User: The target is a DUF982 domain-containing protein from the Brucella/Ochrobactrum group: MEQVHWDDAVIIEIADGITQSVRTVADAENILLSQWNRFELNSLGAAIKACLLCSHDITSTEDARLAFQRAASTSGILV

The starting antibody Fv is: VH: QVQLQQSGPELEKPGASVKISCKASGYTSTKYAMNWVKQSHGKSLEWIGLINTDRAKASYNQKFRGKATLTVDKSSSTAYMDLLSLTSEDSAVYFCARDELSRTYLDYWGSGTPVTVSS VL: DIELTQSPAIMSASPGEKVTMTCSASSSVFFVHWYQQKSGTSPKRWIYDTSKLASGVPGRFSGSGSGNSYSLTISSVEAEDDATYYCQQFGRSLITFGSGTKVEIK

This is the structural model for those sequences.
């Protein structure tokens, strides 16, 4: 399984004043699946799809990053 | 008006190949994928795979790897599915169905292409 | 791979009856979508994101559920509801469809 990197990290809040820098599609997918309860479900599904399809070279790494960023924004945890 | 026009019924012998088309109109292909779905004997639905029509990149259900090949012709807005080495188990109705890449459901479906493989 | 099992496989109902069908997932999913397919036609998007009705779907339809168990309910069936209903999920195995529930209106 290849690691697919983003040029610009997505920064999310994991607790008050504590952030996490997300730099790979694989890490984003793992966050979406393991921390799913922090996400609005519609945007969660879209972000999982974008990340999964990116690992299959169906969507671009930027599409995956934007989908993850949108999910974080919609869920109120984007920094 | 979104329309997905599929090619007509096919009758084939075992071992043959068939190419089914799905001509898309009424939308711009950006941000969309074309999916293919098999319906055996008018009952079960099986997802075959999808193709990103802009990037011409396909992903397949593992069960259909080696059986189905998905391609696109951007100039005619037409997606294609080739079915190889046909057997009677490939007899089914095949649908193309569109999804918006940001959604997880199939919003528009073609009319279906019946494929009959003689036993 | 996630399997979606729908129950019942076939049901009969008279106009005006309430019907409920279920979609059970082999492992937890976040939401399901539902499609209506009338005999001889292609499926139509019917309910999406578990509970949202597609455009043109009558208000007598509703969807609910979470985790492993989802349902589609028709509060008072009508003759035009005679169809097969399929649930669908998206996940690591990409798209999986349920086995289908055929509703026959007497």
């Amino acid at each position: 399984m290849e690691q697919v990197h983003w040029d610009d990290a997505v920064i999310i809040e994991i607790a008050d004043g504590i952030t996490q820098s997300v730099r790979t599609v694989a890490d984003a997918e793992n966050i979406l699946l393991s921390q799913w309860n922090r996400f609005e479900l519609n945007s969660l599904g879209a972000a999982i799809k974008a990340c999964l399809l990116c690992s299959h070279d169906i969507t671009s790494t930027e599409d995956a990053r934007l989908a993850f960023q949108r999910a974080a924004s919609t869920s109120g945890i984007l920094v | 008006q979104v329309q997905l026009q599929q090619s007509g019924p096919e009758l084939e012998k075992p071992g043959a190949s068939v190419k089914i088309s799905c001509k898309a109109s009424g939308y711009t292909s950006t941000k969309y994928a074309m999916n293919w779905v098999k319906q055996s004997h008018g009952k079960s639905l099986e997802w075959i795979g999808l193709i990103n029509t802009d990037r011409a990149k396909a992903s397949y259900n593992q069960k259909f790897r080696g059986k189905a090949t998905l391609t696109v012709d951007k100039s005619s807005s037409t997606a294609y599915m080739d079915l190889l080495s046909l057997t009677s188990e490939d007899s089914a109705v095949y649908f193309c169905a569109r999804d918006e890449l940001s959604r997880t459901y199939l919003d528009y479906w073609g009319s279906g292409t019946p494929v009959t493989v003689s036993s | 791979d996630i399997e979606l099992t729908q129950s019942p496989a076939i049901m009969s109902a008279s106009p005006g009856e309430k019907v409920t069908m279920t979609c059970s997932a082999s492992s937890s999913v976040f939401f399901v979508h539902w499609y209506q397919q009338k005999s001889g036609t292609s499926p139509k998007r019917w309910i999406y994101d578990t509970s949202k009705l597609a455009s043109g779907v009558p208000g007598r339809f509703s969807g609910s559920g979470s985790g492993n168990s989802y349902s589609l309910t028709i509060s008072s069936v009508e003759a035009e509801d005679d169809a097969t209903y399929y649930c669908q999920q998206f996940g690591r195995s990409l798209i999986t469809f349920g086995s289908g529930t055929k509703v026959e209106i007497k």

Where does it sit?

Expert: On a largely helical surface spanning E29 to T59. H: and L: mark the antibody's heavy and light chains, each numbered sequentially; unprefixed residues are the target's. All structures and binding effects here are computed and would need experimental confirmation.

User: H:D99 forms a salt bridge with K49, H:T104 packs against G45 and K49, and L:L94 against L52 and L53. Would you expect H:D99->Y, H:T104->M and L:L94->Y to loosen the hold?

Expert: Yes, the predicted hold loosens greatly, with no reliable pose. Losing the charge pair while adding bulk may be responsible.

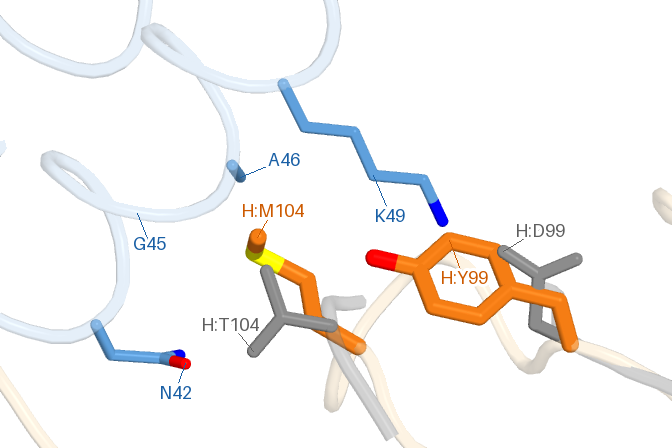
H:T104->M and H:D99->Y overlaid on the earlier pose near G45 and K49, with old side chains gray, new ones orange and target residues blue. Here and below, any dashes link polar atoms that lie close in one sampled model; a bond that most other predictions lack is treated as absent in the text.

User: H:S59 hydrogen-bonds to H56, H:S102 grazes A46, and L:F90 lies against K49 and L52. Do H:S59->Y, H:S102->G and L:F90->D weaken binding?

Expert: Yes, predicted binding drops sharply, and placement is uncertain. Aspartate probably makes a poor substitute for a ring beside leucine.

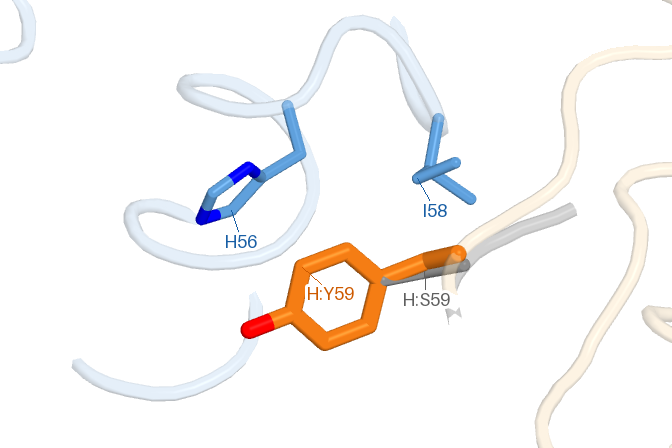
H:S59->Y near H56 and I58.

User: H:A58 grazes I58. Does H:A58->L, with H:S59->R and L:L94->V, compromise recognition?

Expert: Yes, severely in the prediction. No dependable pose emerges, though arginine may crowd the space serine occupies beside H56.

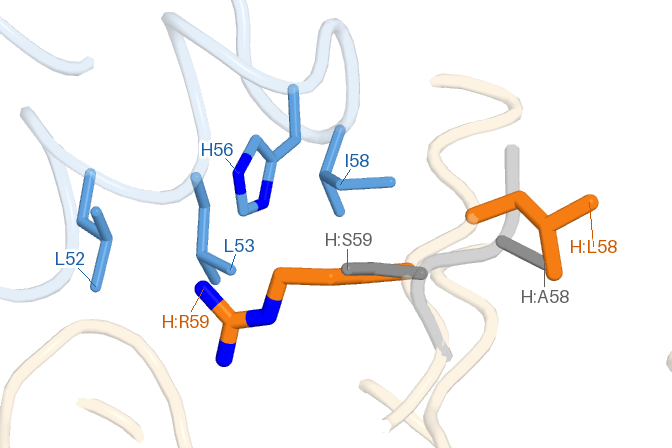
H:S59->R and H:A58->L overlaid on the earlier pose near H56 and I58.

User: L:F30 rests against L33, W36, L44 and I48; L:V32 has no steady contact. True or false: with L:F30->Y and L:V32->I, the antibody binds less well than the baseline.

Expert: False; it is predicted to bind about as well, and the baseline stays. Tyrosine hydrogen-bonds to the L33 backbone but leaves L44 and I48, possibly an even trade. L:I32 stays clear of the target.

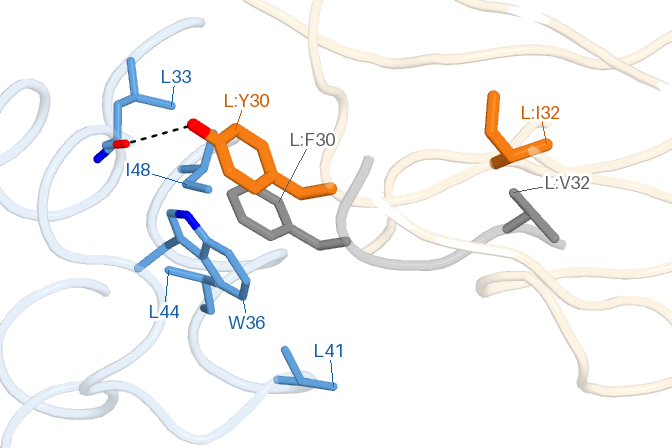
L:F30->Y and L:V32->I with L33, W36 and L44.

User: The H:R103 backbone hydrogen-bonds to K49. Would you expect H:R103->E, with H:S102->D and L:F30->K, to help engagement?

Expert: Yes, it should help, and this becomes the baseline. L:K30 packs against L33 and L44 and hydrogen-bonds to the S34 backbone, so a long chain with a polar tip seems to suit this helix end. H:E103 keeps the backbone bond, H:D102 brushes K49, and L:R92 gains bonds to N30 and H56. No mutation can be credited alone.

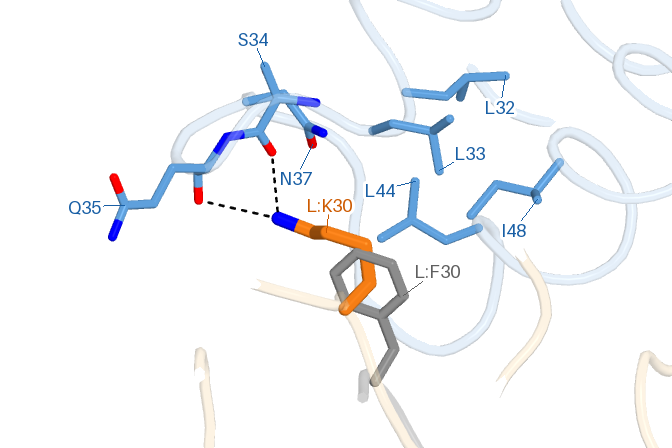
L:F30->K with L33, S34 and L44.

User: H:N52 hydrogen-bonds to the I58 backbone, and L:R92 pairs with E29. Would H:N52->R, L:R92->S and L:L94->N loosen the hold?

Expert: Yes, the modelled hold is far looser, with no convincing pose. Serine cannot replace the salt bridge, and asparagine probably suits L52 and L53 poorly.

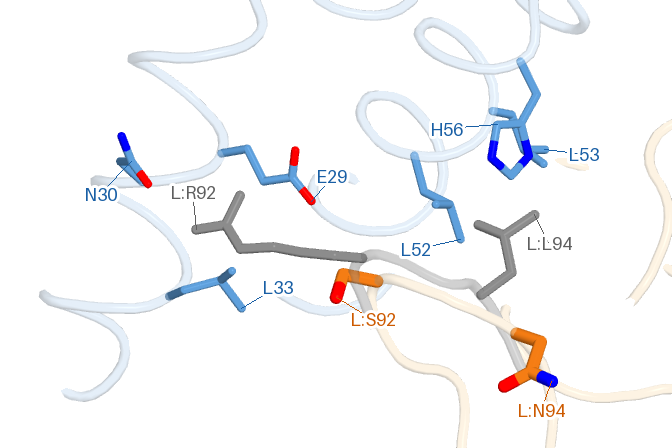
L:R92->S and L:L94->N near E29, L52 and L53.

User: H:R55 lies against T59, and L:S28 grazes Q35. Do H:R55->N, H:A58->V and L:S28->T weaken binding?

Expert: Yes, predicted binding is weaker. H:N55 bonds to the I58 backbone and L:T28 meets W36, but L:K30 loses its S34 bond. Removing positive charge near D57 might also cost something.

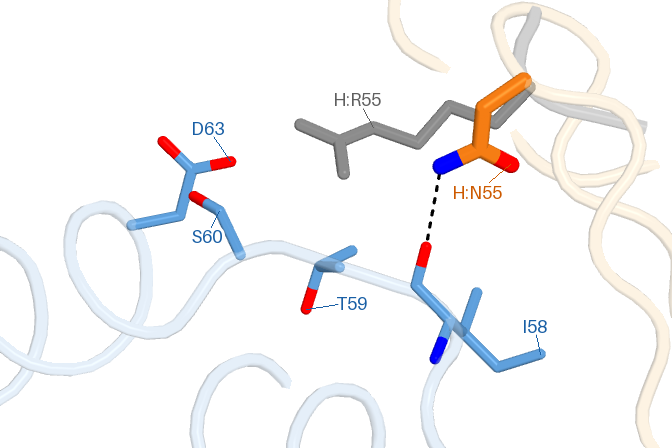
H:R55->N near I58 and T59.

User: H:N52 both bonds to and packs against I58, while L:I95 has no steady contact. Do H:N52->T and L:I95->Y compromise recognition?

Expert: No, predicted recognition improves, and both carry forward. H:T52 only skims I58, L:Y95 skims K49, and L:F31 gains L44, while H:K57 loses its salt bridge with D57. These contacts don't readily explain the gain.

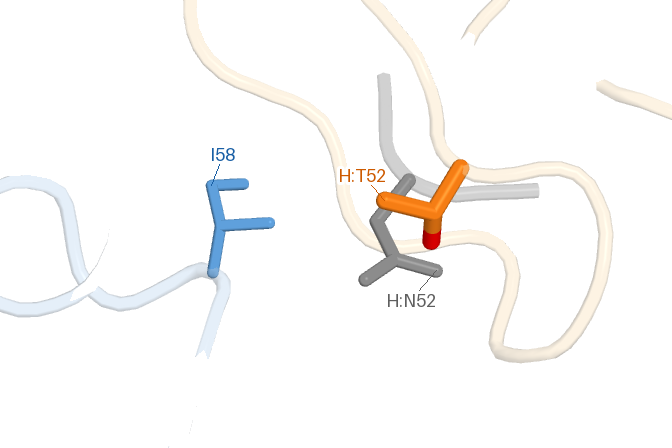
H:N52->T beside I58.

User: L:K30 now bonds to the S34 and Q35 backbones, and H:S59 still to H56. True or false: with H:S59->D and L:K30->N, the antibody binds less well.

Expert: True, it is predicted to bind far less well. H:D59 keeps the H56 bond but puts an acid near D57. L:N30 bonds to the L32 backbone instead and loses L33, perhaps lacking lysine's reach.

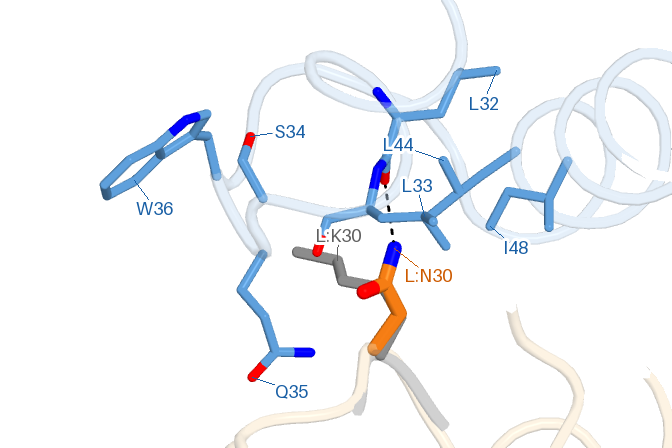
L:K30->N with L32, L33 and S34.

User: L:K52 hydrogen-bonds to N42, and L:L94 now touches L53 and H56. Would L:K52->S and L:L94->H, with H:D99->W at the K49 salt bridge, help engagement?

Expert: No, they should hinder it badly; the pose is unresolved. Tryptophan removes K49's charge partner and may not fit.

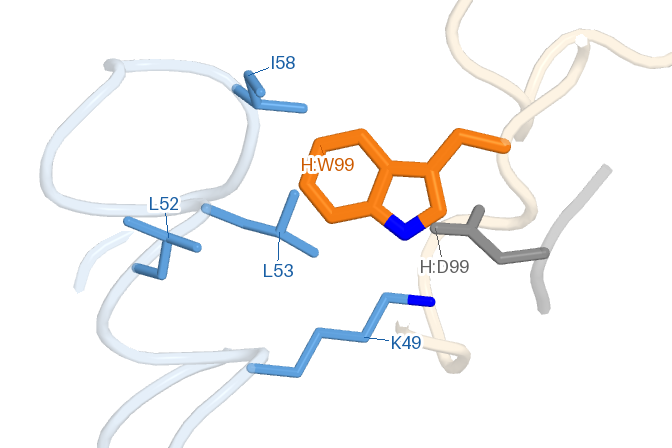
H:D99->W near K49, L52 and L53.

User: L:R92 contacts E29, N30, L33 and H56. Would L:R92->Y with L:K52->R loosen the hold?

Expert: Yes, the predicted hold is much looser. L:R52 still bonds to N42, and L:Y92 keeps the N30 and H56 bonds while packing against E29, L33 and L52. The missing salt bridge with E29 is the likeliest cause.

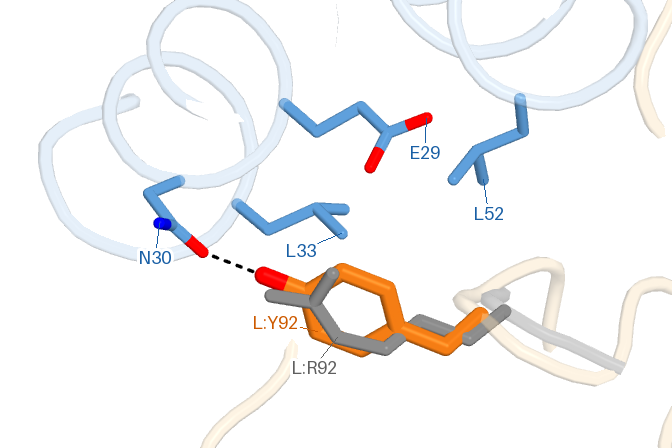
L:R92->Y with E29, N30 and L33.

User: Do H:S59->A and H:D99->T, at the contacts with H56 and K49, weaken binding?

Expert: Yes, by a wide computed margin. H:A59 still touches I58 but cannot bond to H56, and H:T59's neighbourhood aside, H:T99 hardly reaches K49. A new bond from L:Y95 to K49 apparently cannot compensate. Neither replacement is bulky, which suggests the polar contacts themselves matter.

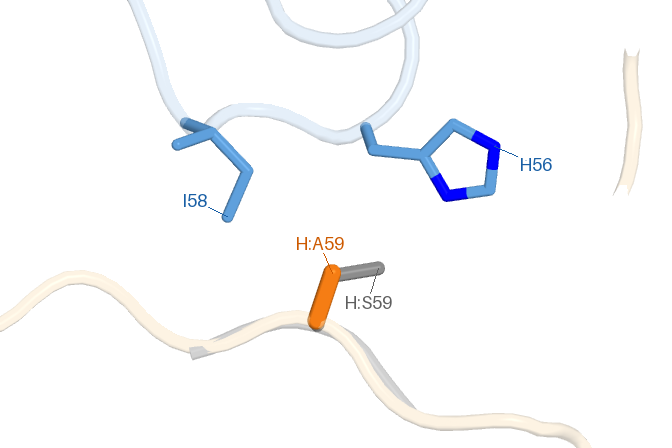
H:S59->A near H56 and I58.

User: H:A33 has no steady contact; H:E100 and H:E103 bond to K49 through their backbones. Do H:A33->L, H:E100->A and H:E103->R compromise recognition?

Expert: No, modelled recognition improves, giving a new baseline. H:L33 reaches L53, which L:L94 leaves, and L:K30 gains a bond to the W36 backbone. Both backbone bonds to K49 survive, so they need no glutamate. The leucine pairing may help, but it is not isolated.

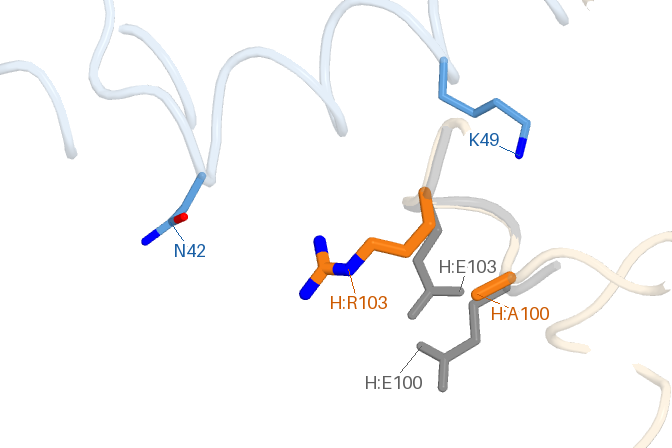
H:E103->R and H:E100->A near N42 and K49.

User: L:F31 covers L41, L44, G45 and I48. True or false: with L:F31->L, H:A58->D and H:D99->I, the antibody binds less well.

Expert: True; predicted binding falls steeply, with no trustworthy pose. The K49 charge pair is removed, and leucine may cover that patch less fully than a ring.

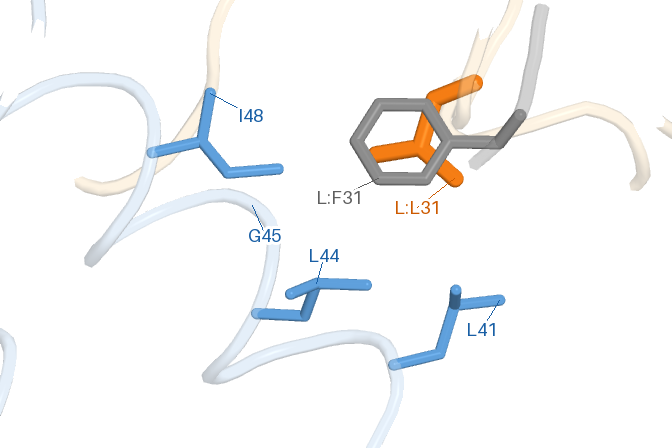
L:F31->L with L41, L44, G45 and I48.

User: L:F90 packs against I48, K49 and L52, and L:Y95 skims K49. Would L:F90->Y, L:Y95->N and H:A58->N help engagement?

Expert: No, they should hinder it greatly. L:Y90 loses I48, L:N95 has no steady contact, and H:N58 just grazes I58. L:K30 also loses its S34 and W36 bonds, suggesting the light chain shifts.

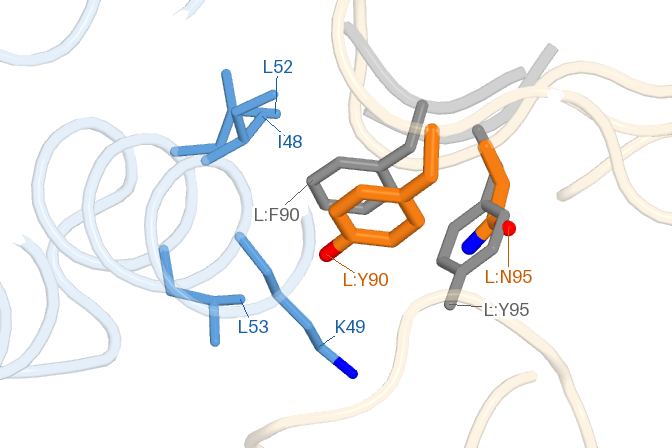
L:F90->Y and L:Y95->N near I48, K49 and L52.

User: H:D102 brushes G45, A46 and K49. Would H:D102->E with L:F90->Y loosen the hold?

Expert: Yes, the computed hold is far looser. H:E102 keeps the same light contacts, while L:Y90 again loses I48 and L:K30 loses those same bonds. The repetition suggests tyrosine's hydroxyl fits poorly in this hydrophobic spot.

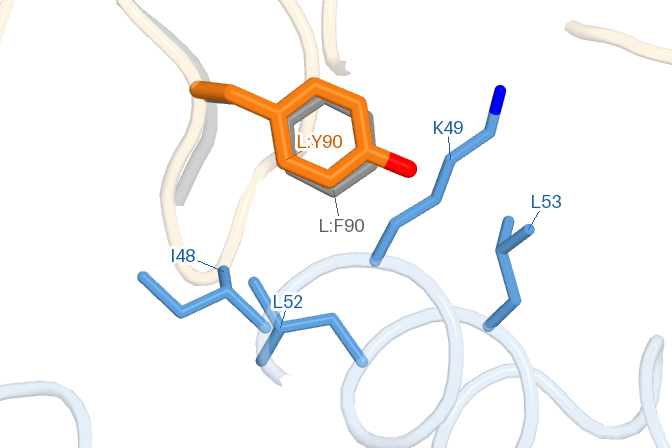
L:F90->Y with I48, K49 and L52.

User: H:L50 packs against I58, and L:L94 now against H56. Do H:L50->V and L:L94->R, with L:F31->M on the L41 patch, weaken binding?

Expert: Yes, predicted binding is much weaker, and no pose is secure. Altering these hydrophobic side chains together probably spoils the fit.

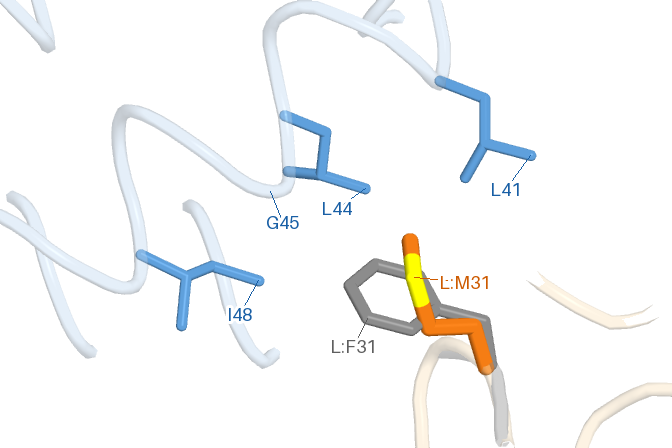
L:F31->M overlaid on the earlier pose near L41, L44 and I48.

User: Which design is best overall?

Expert: The one carrying H:A33->L, H:N52->T, H:E100->A, H:S102->D, L:F30->K and L:I95->Y. It has a confidently modelled interface and is predicted to bind far better than the start: VH: QVQLQQSGPELEKPGASVKISCKASGYTSTKYLMNWVKQSHGKSLEWIGLITTDRAKASYNQKFRGKATLTVDKSSSTAYMDLLSLTSEDSAVYFCARDALDRTYLDYWGSGTPVTVSS VL: DIELTQSPAIMSASPGEKVTMTCSASSSVKFVHWYQQKSGTSPKRWIYDTSKLASGVPGRFSGSGSGNSYSLTISSVEAEDDATYYCQQFGRSLYTFGSGTKVEIK

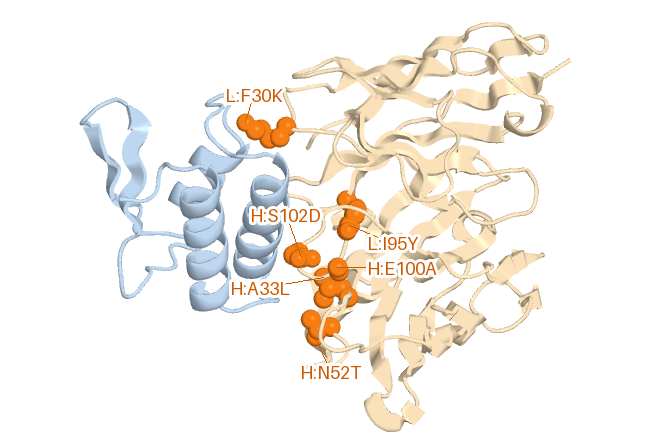
The final complex, with the target pale blue, the antibody pale orange and changed side chains as orange spheres.

User: What does this target want from a binder?

Expert: The predictions favor complementary charges, with H:D99 facing K49 and L:R92 facing E29, plus backbone bonds from CDR-H3 to K49. They favor phenylalanine at L:F31 and L:F90 over the hydrophobic stretch from L41 to L52, and leucines at H:L33, H:L50 and L:L94 against L53, I58 and H56 respectively. A small hydroxyl suits H:S59 beside H56, and a long donor suits L:K30 beside the backbone from S34 to W36.

They disfavor neutralizing either salt bridge, making L:F90 more polar, shortening L:K30 to asparagine, and replacing H:S59, L:F31 or L:L94. Because every trial combines mutations, each single-position preference remains an inference.